Scientist: The target is a TipAS antibiotic-recognition domain-containing protein from Bacillota, possibly just one domain of it: MPAYDESYLDGMITKTRYLFKLIGRNCSDPFSAIADYMKSDYRKYMDMGNPMYLNKTPKQIMEELDIRIQNDSEINEKYDEFILEWMADIYVYMQWKYDLSSAEIIEKTTPESLYQKYYPLHETSIENGVRKLLSM

The starting design is a 66-residue minibinder: NNSGGGNLTEEEAAEKIHEALVEYQKNAVRVIEEGEDILSDDKIQEVLELLSDIFEAQAEEVLAQL

In silico complex, binder last:
């Protein structure tokens, strides 16, 4: 049984993709920040489909979690945004489809390890990629 | 002066909040998907905050009717 109504899925994916890209653009340690987000109370309640948490904006979430943003004068281009979007797709689909907590997911599939698996795993569907990750 | 508070059951309030959230998310998706190539991140955030404020106002209005 999926974690929440499918009507919430598109918004959850889109906002998580954008949040990961903002983290990648602005944080000195994006993998640590993504892990902190996935373990946060925000993900706990968002994973359960709580409407009062699903309206939070990406920058509001970063601010409340004290995810530090580097100075605006430097753009961090170290991390590939296509990979970060794919990671968001993987994490959200895994959480939604299999009714897992984001905290459990990040413990088993760290952001750094997932980033490194992009090639060739991204060539399969998100569904197949998630199934392969869960079988490991 | 409205003494008719409590117009809604908890189930009816949840349905109205769900509908408002779906509309919020549809608009937020459009802002991000259409805006990323055109707007700065600061401008996207500004619009998303406006959408969030609208949803919160709608949710508060619904909850006041319990």

How does it sit?

Colleague: Two helices lie against the target. The first runs from target Y8 and P51 toward Y18, K21 and R25. The second returns past target L22, K59 and T57 to N55. The structures are predictions, and each mutation's effect is inferred from the computed interface, with nothing measured.

Scientist: Let's call the best design so far the reference, and build each variant on it. What does S52L in the second helix do?

Colleague: It is predicted to impair binding. Serine hydrogen-bonds to the backbone and side chain of target N55, whereas leucine only rests against it. Binder E56 also loses its bond to N55, so this spot seems to prefer a polar partner.

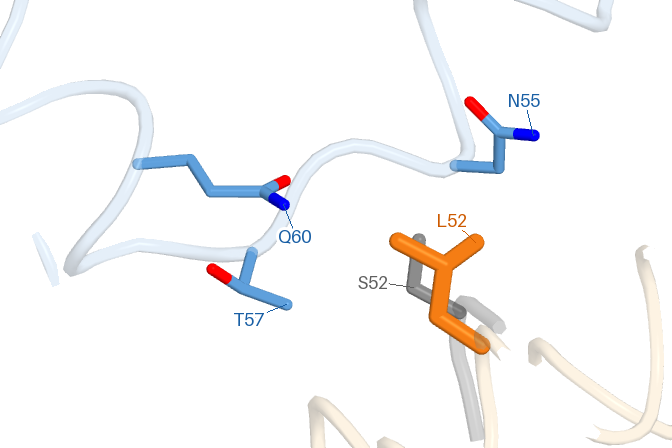
S52L near target N55, T57 and Q60, with the old side chain gray, the new one orange and target residues blue. In every panel, a dashed line is a polar contact in that particular model; the text goes by what most predictions agree on, which may be fewer bonds.

Scientist: And Q45E, on the same helix?

Colleague: Predicted affinity is about the same. Glutamate keeps glutamine's hydrogen bonds to target T57 and the K59 backbone, and its charge brings no evident benefit. The reference keeps Q45.

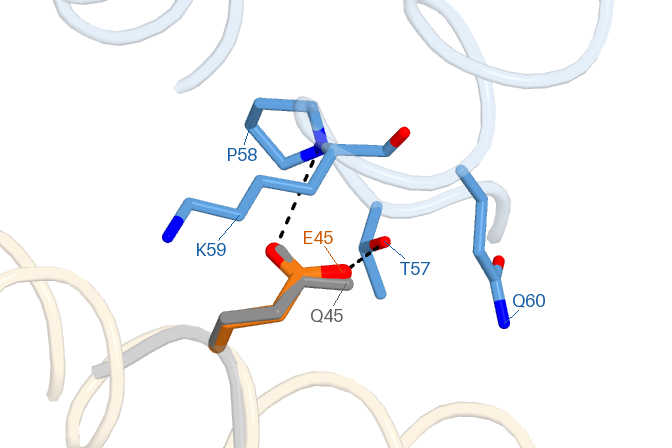
Q45E beside target T57, P58, K59 and Q60.

Scientist: What about F55P, farther along?

Colleague: Computed binding goes down sharply. Phenylalanine lies against target N55, but the variant cannot be placed reliably, so its contacts are unknown. Proline lacks a backbone amide hydrogen and probably disrupts the helix.

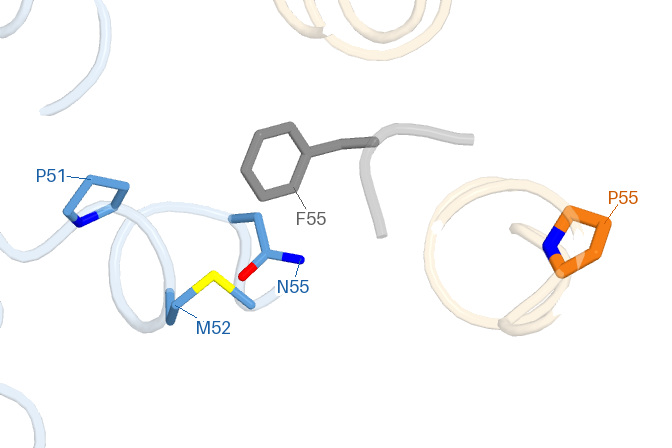
F55P laid onto the earlier design's pose, near target P51, M52 and N55.

Scientist: How does S52M fare?

Colleague: It is predicted to bind worse. Methionine reaches target N55 and Q60 but gives up serine's hydrogen bonds. As with leucine, nonpolar contact appears to be a poor substitute.

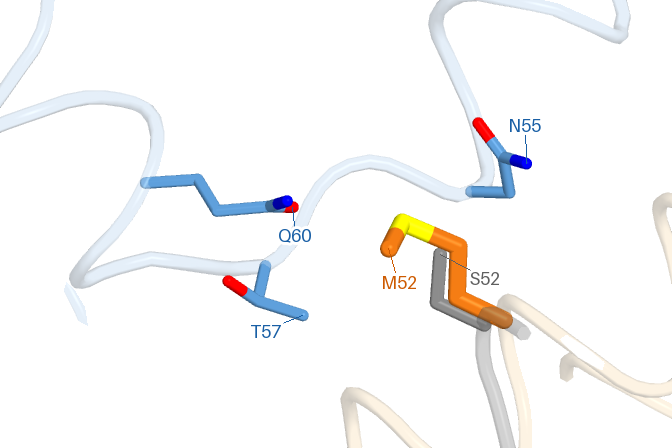
S52M with target N55, T57 and Q60.

Scientist: In the first helix, what does E33D do?

Colleague: It is predicted to be harmless, though no improvement. Glutamate sits near the like charge of target D10, while the shorter aspartate just grazes T14. Any repulsion there seems unimportant, and E33 stays.

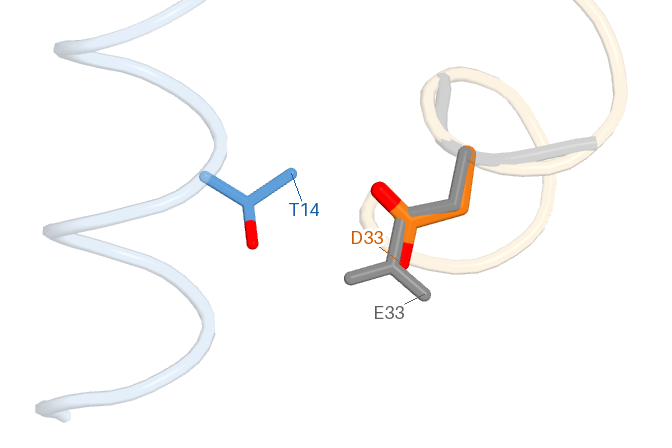
E33D beside target T14.

Scientist: And L21F, also in that helix?

Colleague: Predicted affinity is higher, and this becomes the reference. Both side chains nestle among target Y8, P51 and L54, but the larger ring plausibly fills that hydrophobic patch better. Binder Q25 also gains a hydrogen bond to the target's Y8 backbone, and binder Q45 settles against target T57.

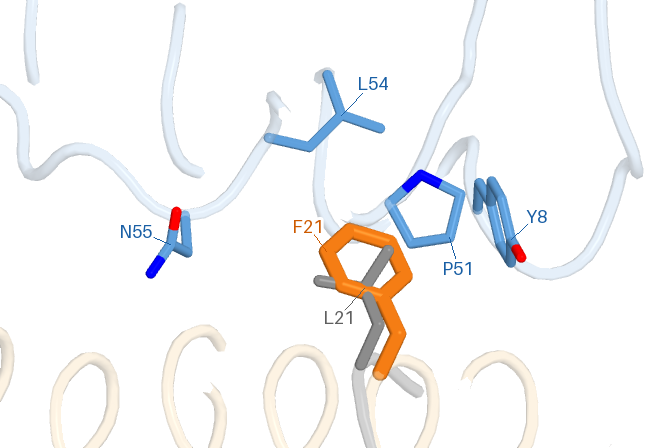
L21F among target Y8, P51, L54 and N55.

Scientist: What happens with Q45D and S52N together?

Colleague: Computed binding holds about level, and neither is kept. Aspartate preserves the bonds to target T57 and the K59 backbone. Asparagine still bonds to the target's N55 backbone, although binder Y24 no longer does. That fits a polar preference at binder position 52, but the two mutations' effects cannot be separated.

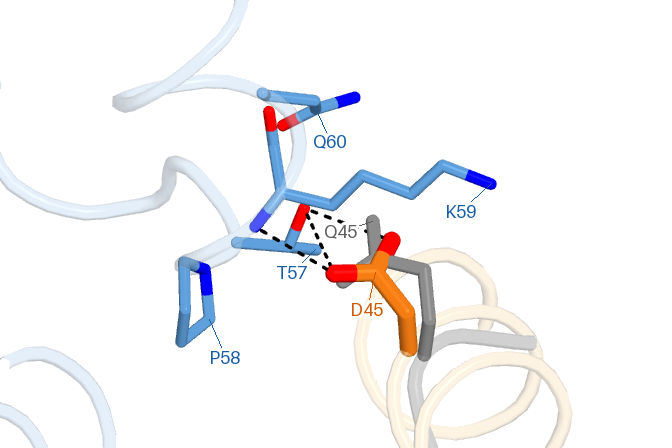
Q45D near target T57, P58, K59 and Q60.

Scientist: How about E49D, in the second helix?

Colleague: It is predicted to be harmful. Glutamate only brushes target T57 and Q60. Aspartate gains a hydrogen bond to T57, while binder Q45 loses its snug fit against that residue. These contacts don't clearly explain the decline.

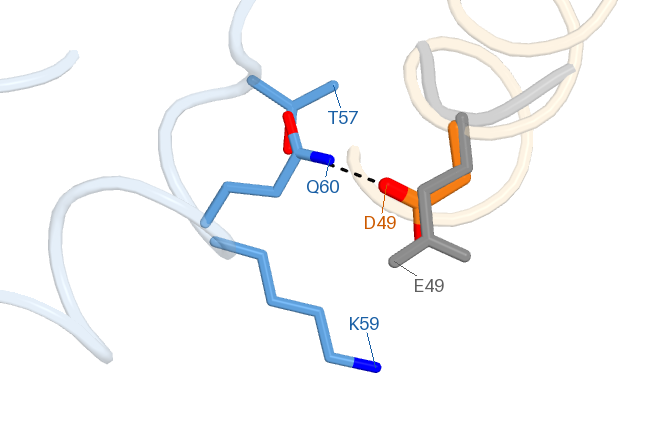
E49D with target T57, K59 and Q60.

Scientist: And D41A with I44V, near that helix's start?

Colleague: The pair is predicted to bind far worse. Aspartate hydrogen-bonds to target Y18, touches L22 and forms a salt bridge with R25, whereas alanine hardly reaches Y18. Valine still meets Y18 as isoleucine does, and binder Q45 loses its bond to the target's K59 backbone. Losing aspartate's polar contacts is the likelier cause, though neither mutation is tested alone.

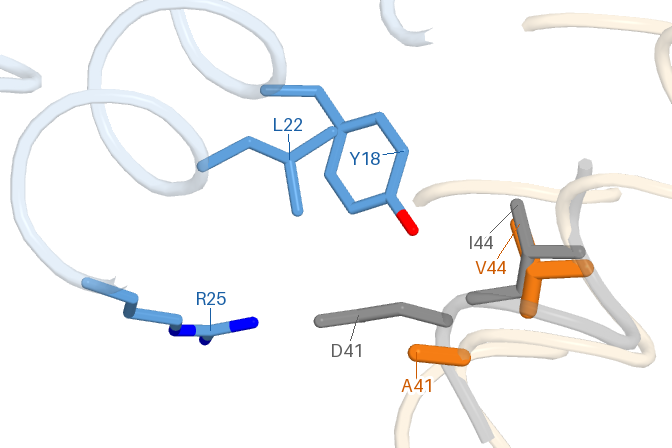
D41A and I44V facing target Y18, L22 and R25.

Scientist: What does G4S do?

Colleague: Predicted affinity is essentially unchanged. This position lies in the binder's opening loop, where neither residue makes lasting contact with the target. Glycine stays.

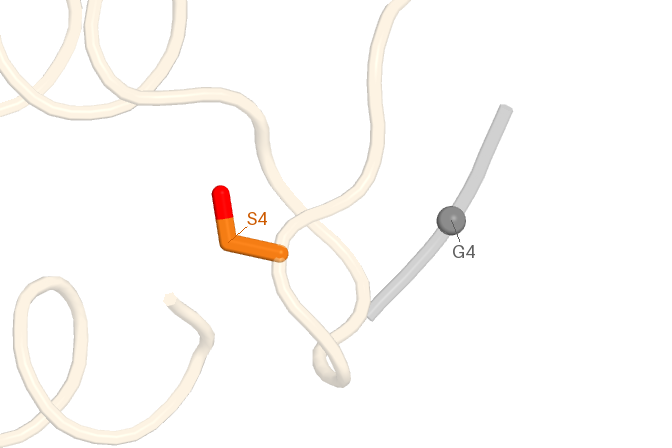
G4S, with the old binder laid onto the new pose and no target residue close enough to draw.

Scientist: Back in the second helix, what about F55A?

Colleague: Computed binding goes down. In the reference the ring covers target P51 and N55, and alanine holds neither. Binder I17 also loses contact with target P51, and binder H18 and F21 no longer press against target Y8. The ring may therefore help seat the first helix too.

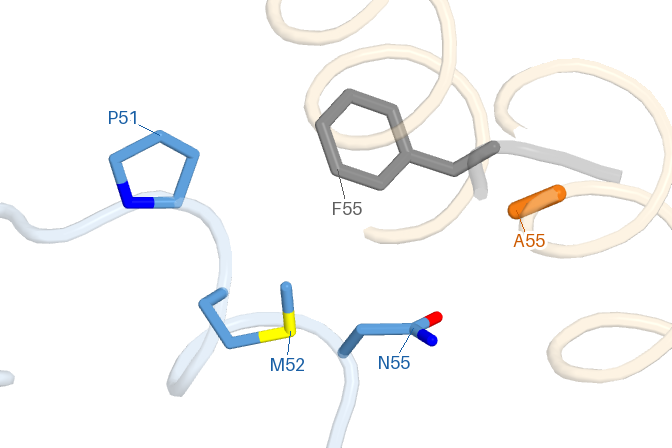
F55A near target P51, M52 and N55.

Scientist: And E15Q with Q25L, both in the first helix?

Colleague: Together they are predicted to improve binding, and both enter the reference. Leucine gives up glutamine's hydrogen bond to the target's Y8 backbone and lies across Y8 and G11. Binder H18 gains contact with target D5, and binder F21 with target M12. Glycine leaves an exposed stretch of helix that leucine may cover well. Binder position 15 has no persistent contact before or after, but its contribution cannot be excluded.

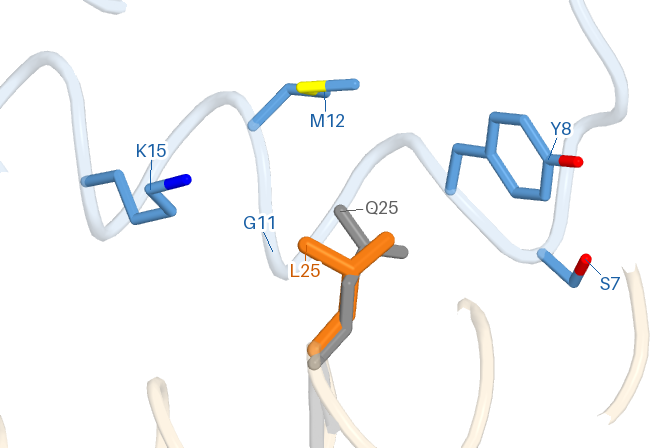
Q25L among target S7, Y8, G11, M12 and K15.

Scientist: What if that leucine then changes, as L25R?

Colleague: Predicted affinity is much lower. Arginine still touches target G11 and bonds to the S7 backbone, but leaves Y8. Binder H18, F21 and V22 lose contacts with target D5, M12 and Y8, respectively. A long, charged side chain seems to unsettle the whole patch.

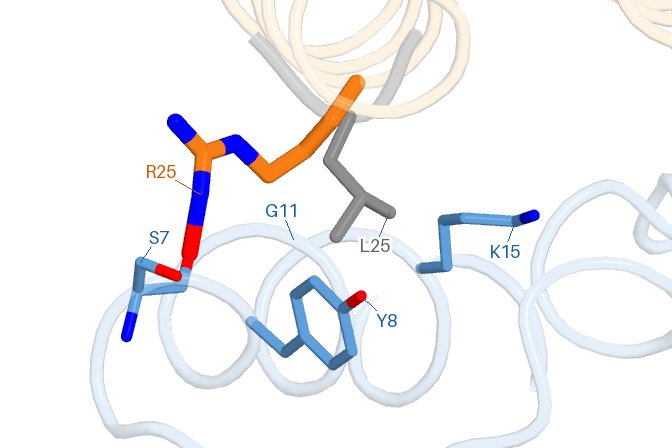
L25R beside target S7, Y8, G11 and K15.

Scientist: How does L48I, midway along the second helix, compare?

Colleague: It is predicted to impair binding. Both isomers touch target T57, but the neighbors suffer. Binder D42 loses its salt bridge to target K59, binder Q45 its close fit against T57, and binder S52 a hydrogen bond to target N55. Isoleucine branches nearer the backbone, which may shift how the helix sits.

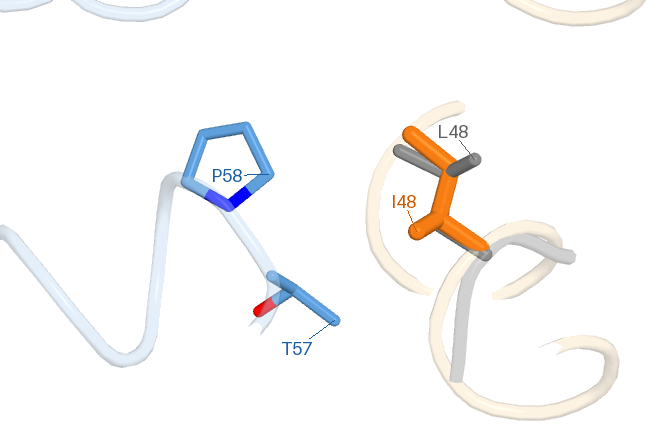
L48I against target T57 and P58.

Scientist: And Q45L?

Colleague: This variant is predicted to bind better and becomes the reference. The hydrogen bonds to target T57 and the K59 backbone disappear, and leucine tucks among L22, P58, K59 and I69. Binder E49 now bonds to target T57, and binder L48 meets target P58. Leucine apparently exploits a hydrophobic pocket that glutamine, glutamate and aspartate leave unused.

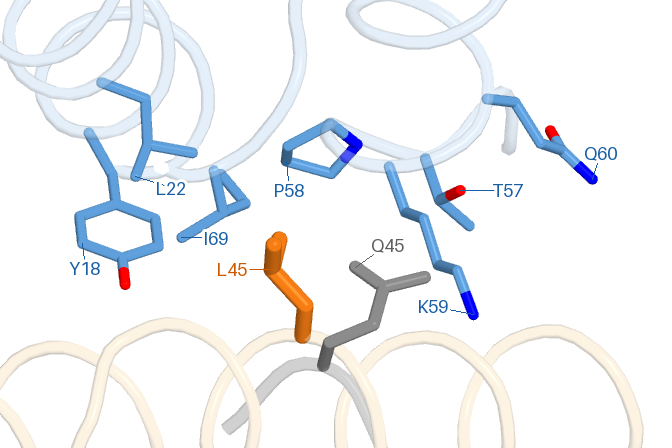
Q45L surrounded by target residues including L22, P58, K59 and I69.

Scientist: What do Y24S and E36Y do together in the first helix?

Colleague: Computed binding hardly moves, so neither is adopted. Serine loses tyrosine's hydrogen bonds to target K15 and N55. The new Y36 trades salt bridges with target K21 and R25 for a hydrogen bond and close contact with K21, and removes a negative charge near target E85. Binder A28 also gains contact with target K15. Gains and losses may cancel, or both positions may be tolerant.

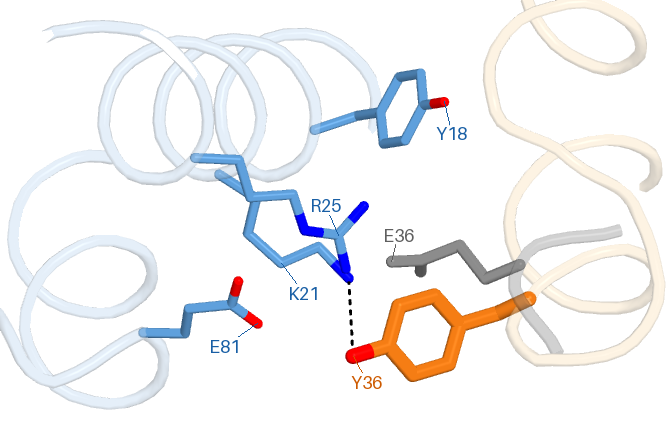
E36Y near target Y18, K21, R25 and E81.

Scientist: And D42L, early in the second helix?

Colleague: It is predicted to be neutral, and D42 stays. Aspartate skims target I69, while leucine lies along I69, Q70 and N71. The added contact brings no evident gain, for reasons the structure leaves unclear.

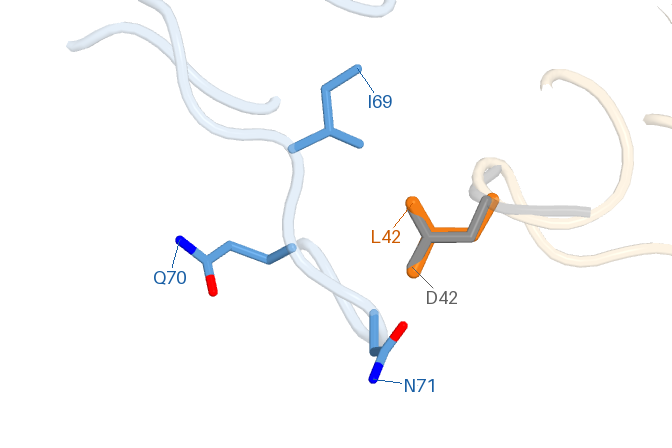
D42L alongside target I69, Q70 and N71.

Scientist: Which design comes out best overall?

Colleague: The one carrying E15Q, L21F, Q25L and Q45L. It is predicted to bind far better than the start, with a confidently modelled interface: NNSGGGNLTEEEAAQKIHEAFVEYLKNAVRVIEEGEDILSDDKILEVLELLSDIFEAQAEEVLAQL

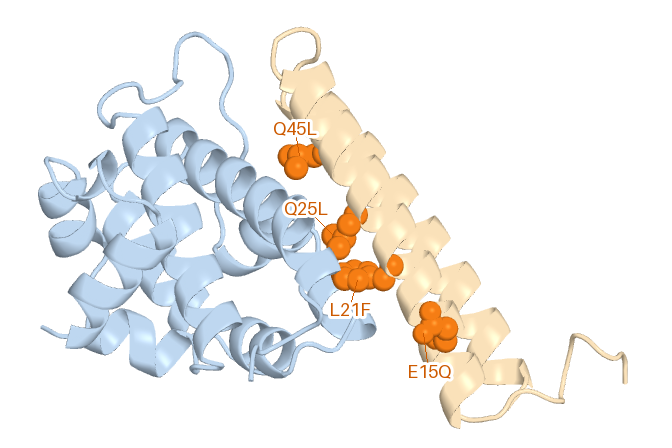
The final complex, with the target pale blue, the binder pale orange and side chains that differ from the start as orange spheres.

Scientist: So what does this target want from a binder?

Colleague: The predictions favor hydrophobic side chains in two areas. In one, binder F21 meets target Y8, P51 and L54, with binder F55 over target P51, M52 and N55. Binder L25, favored in combination with E15Q, extends that patch across target Y8 and G11. In the other, binder L45 fits among target L22, P58 and I69, with leucine preferred over isoleucine at binder position 48.

They also favor keeping certain polar contacts: a small hydrogen-bonding residue at binder position 52 for target N55, and probably binder D41, alongside I44, for target Y18 and R25. Binder positions 4, 33 and 42 tolerate the mutations tried. The binder changes that the predictions argue against are proline or alanine at 55, arginine at 25, bulky nonpolar residues at 52, aspartate at 49, and trimming 41 and 44 together.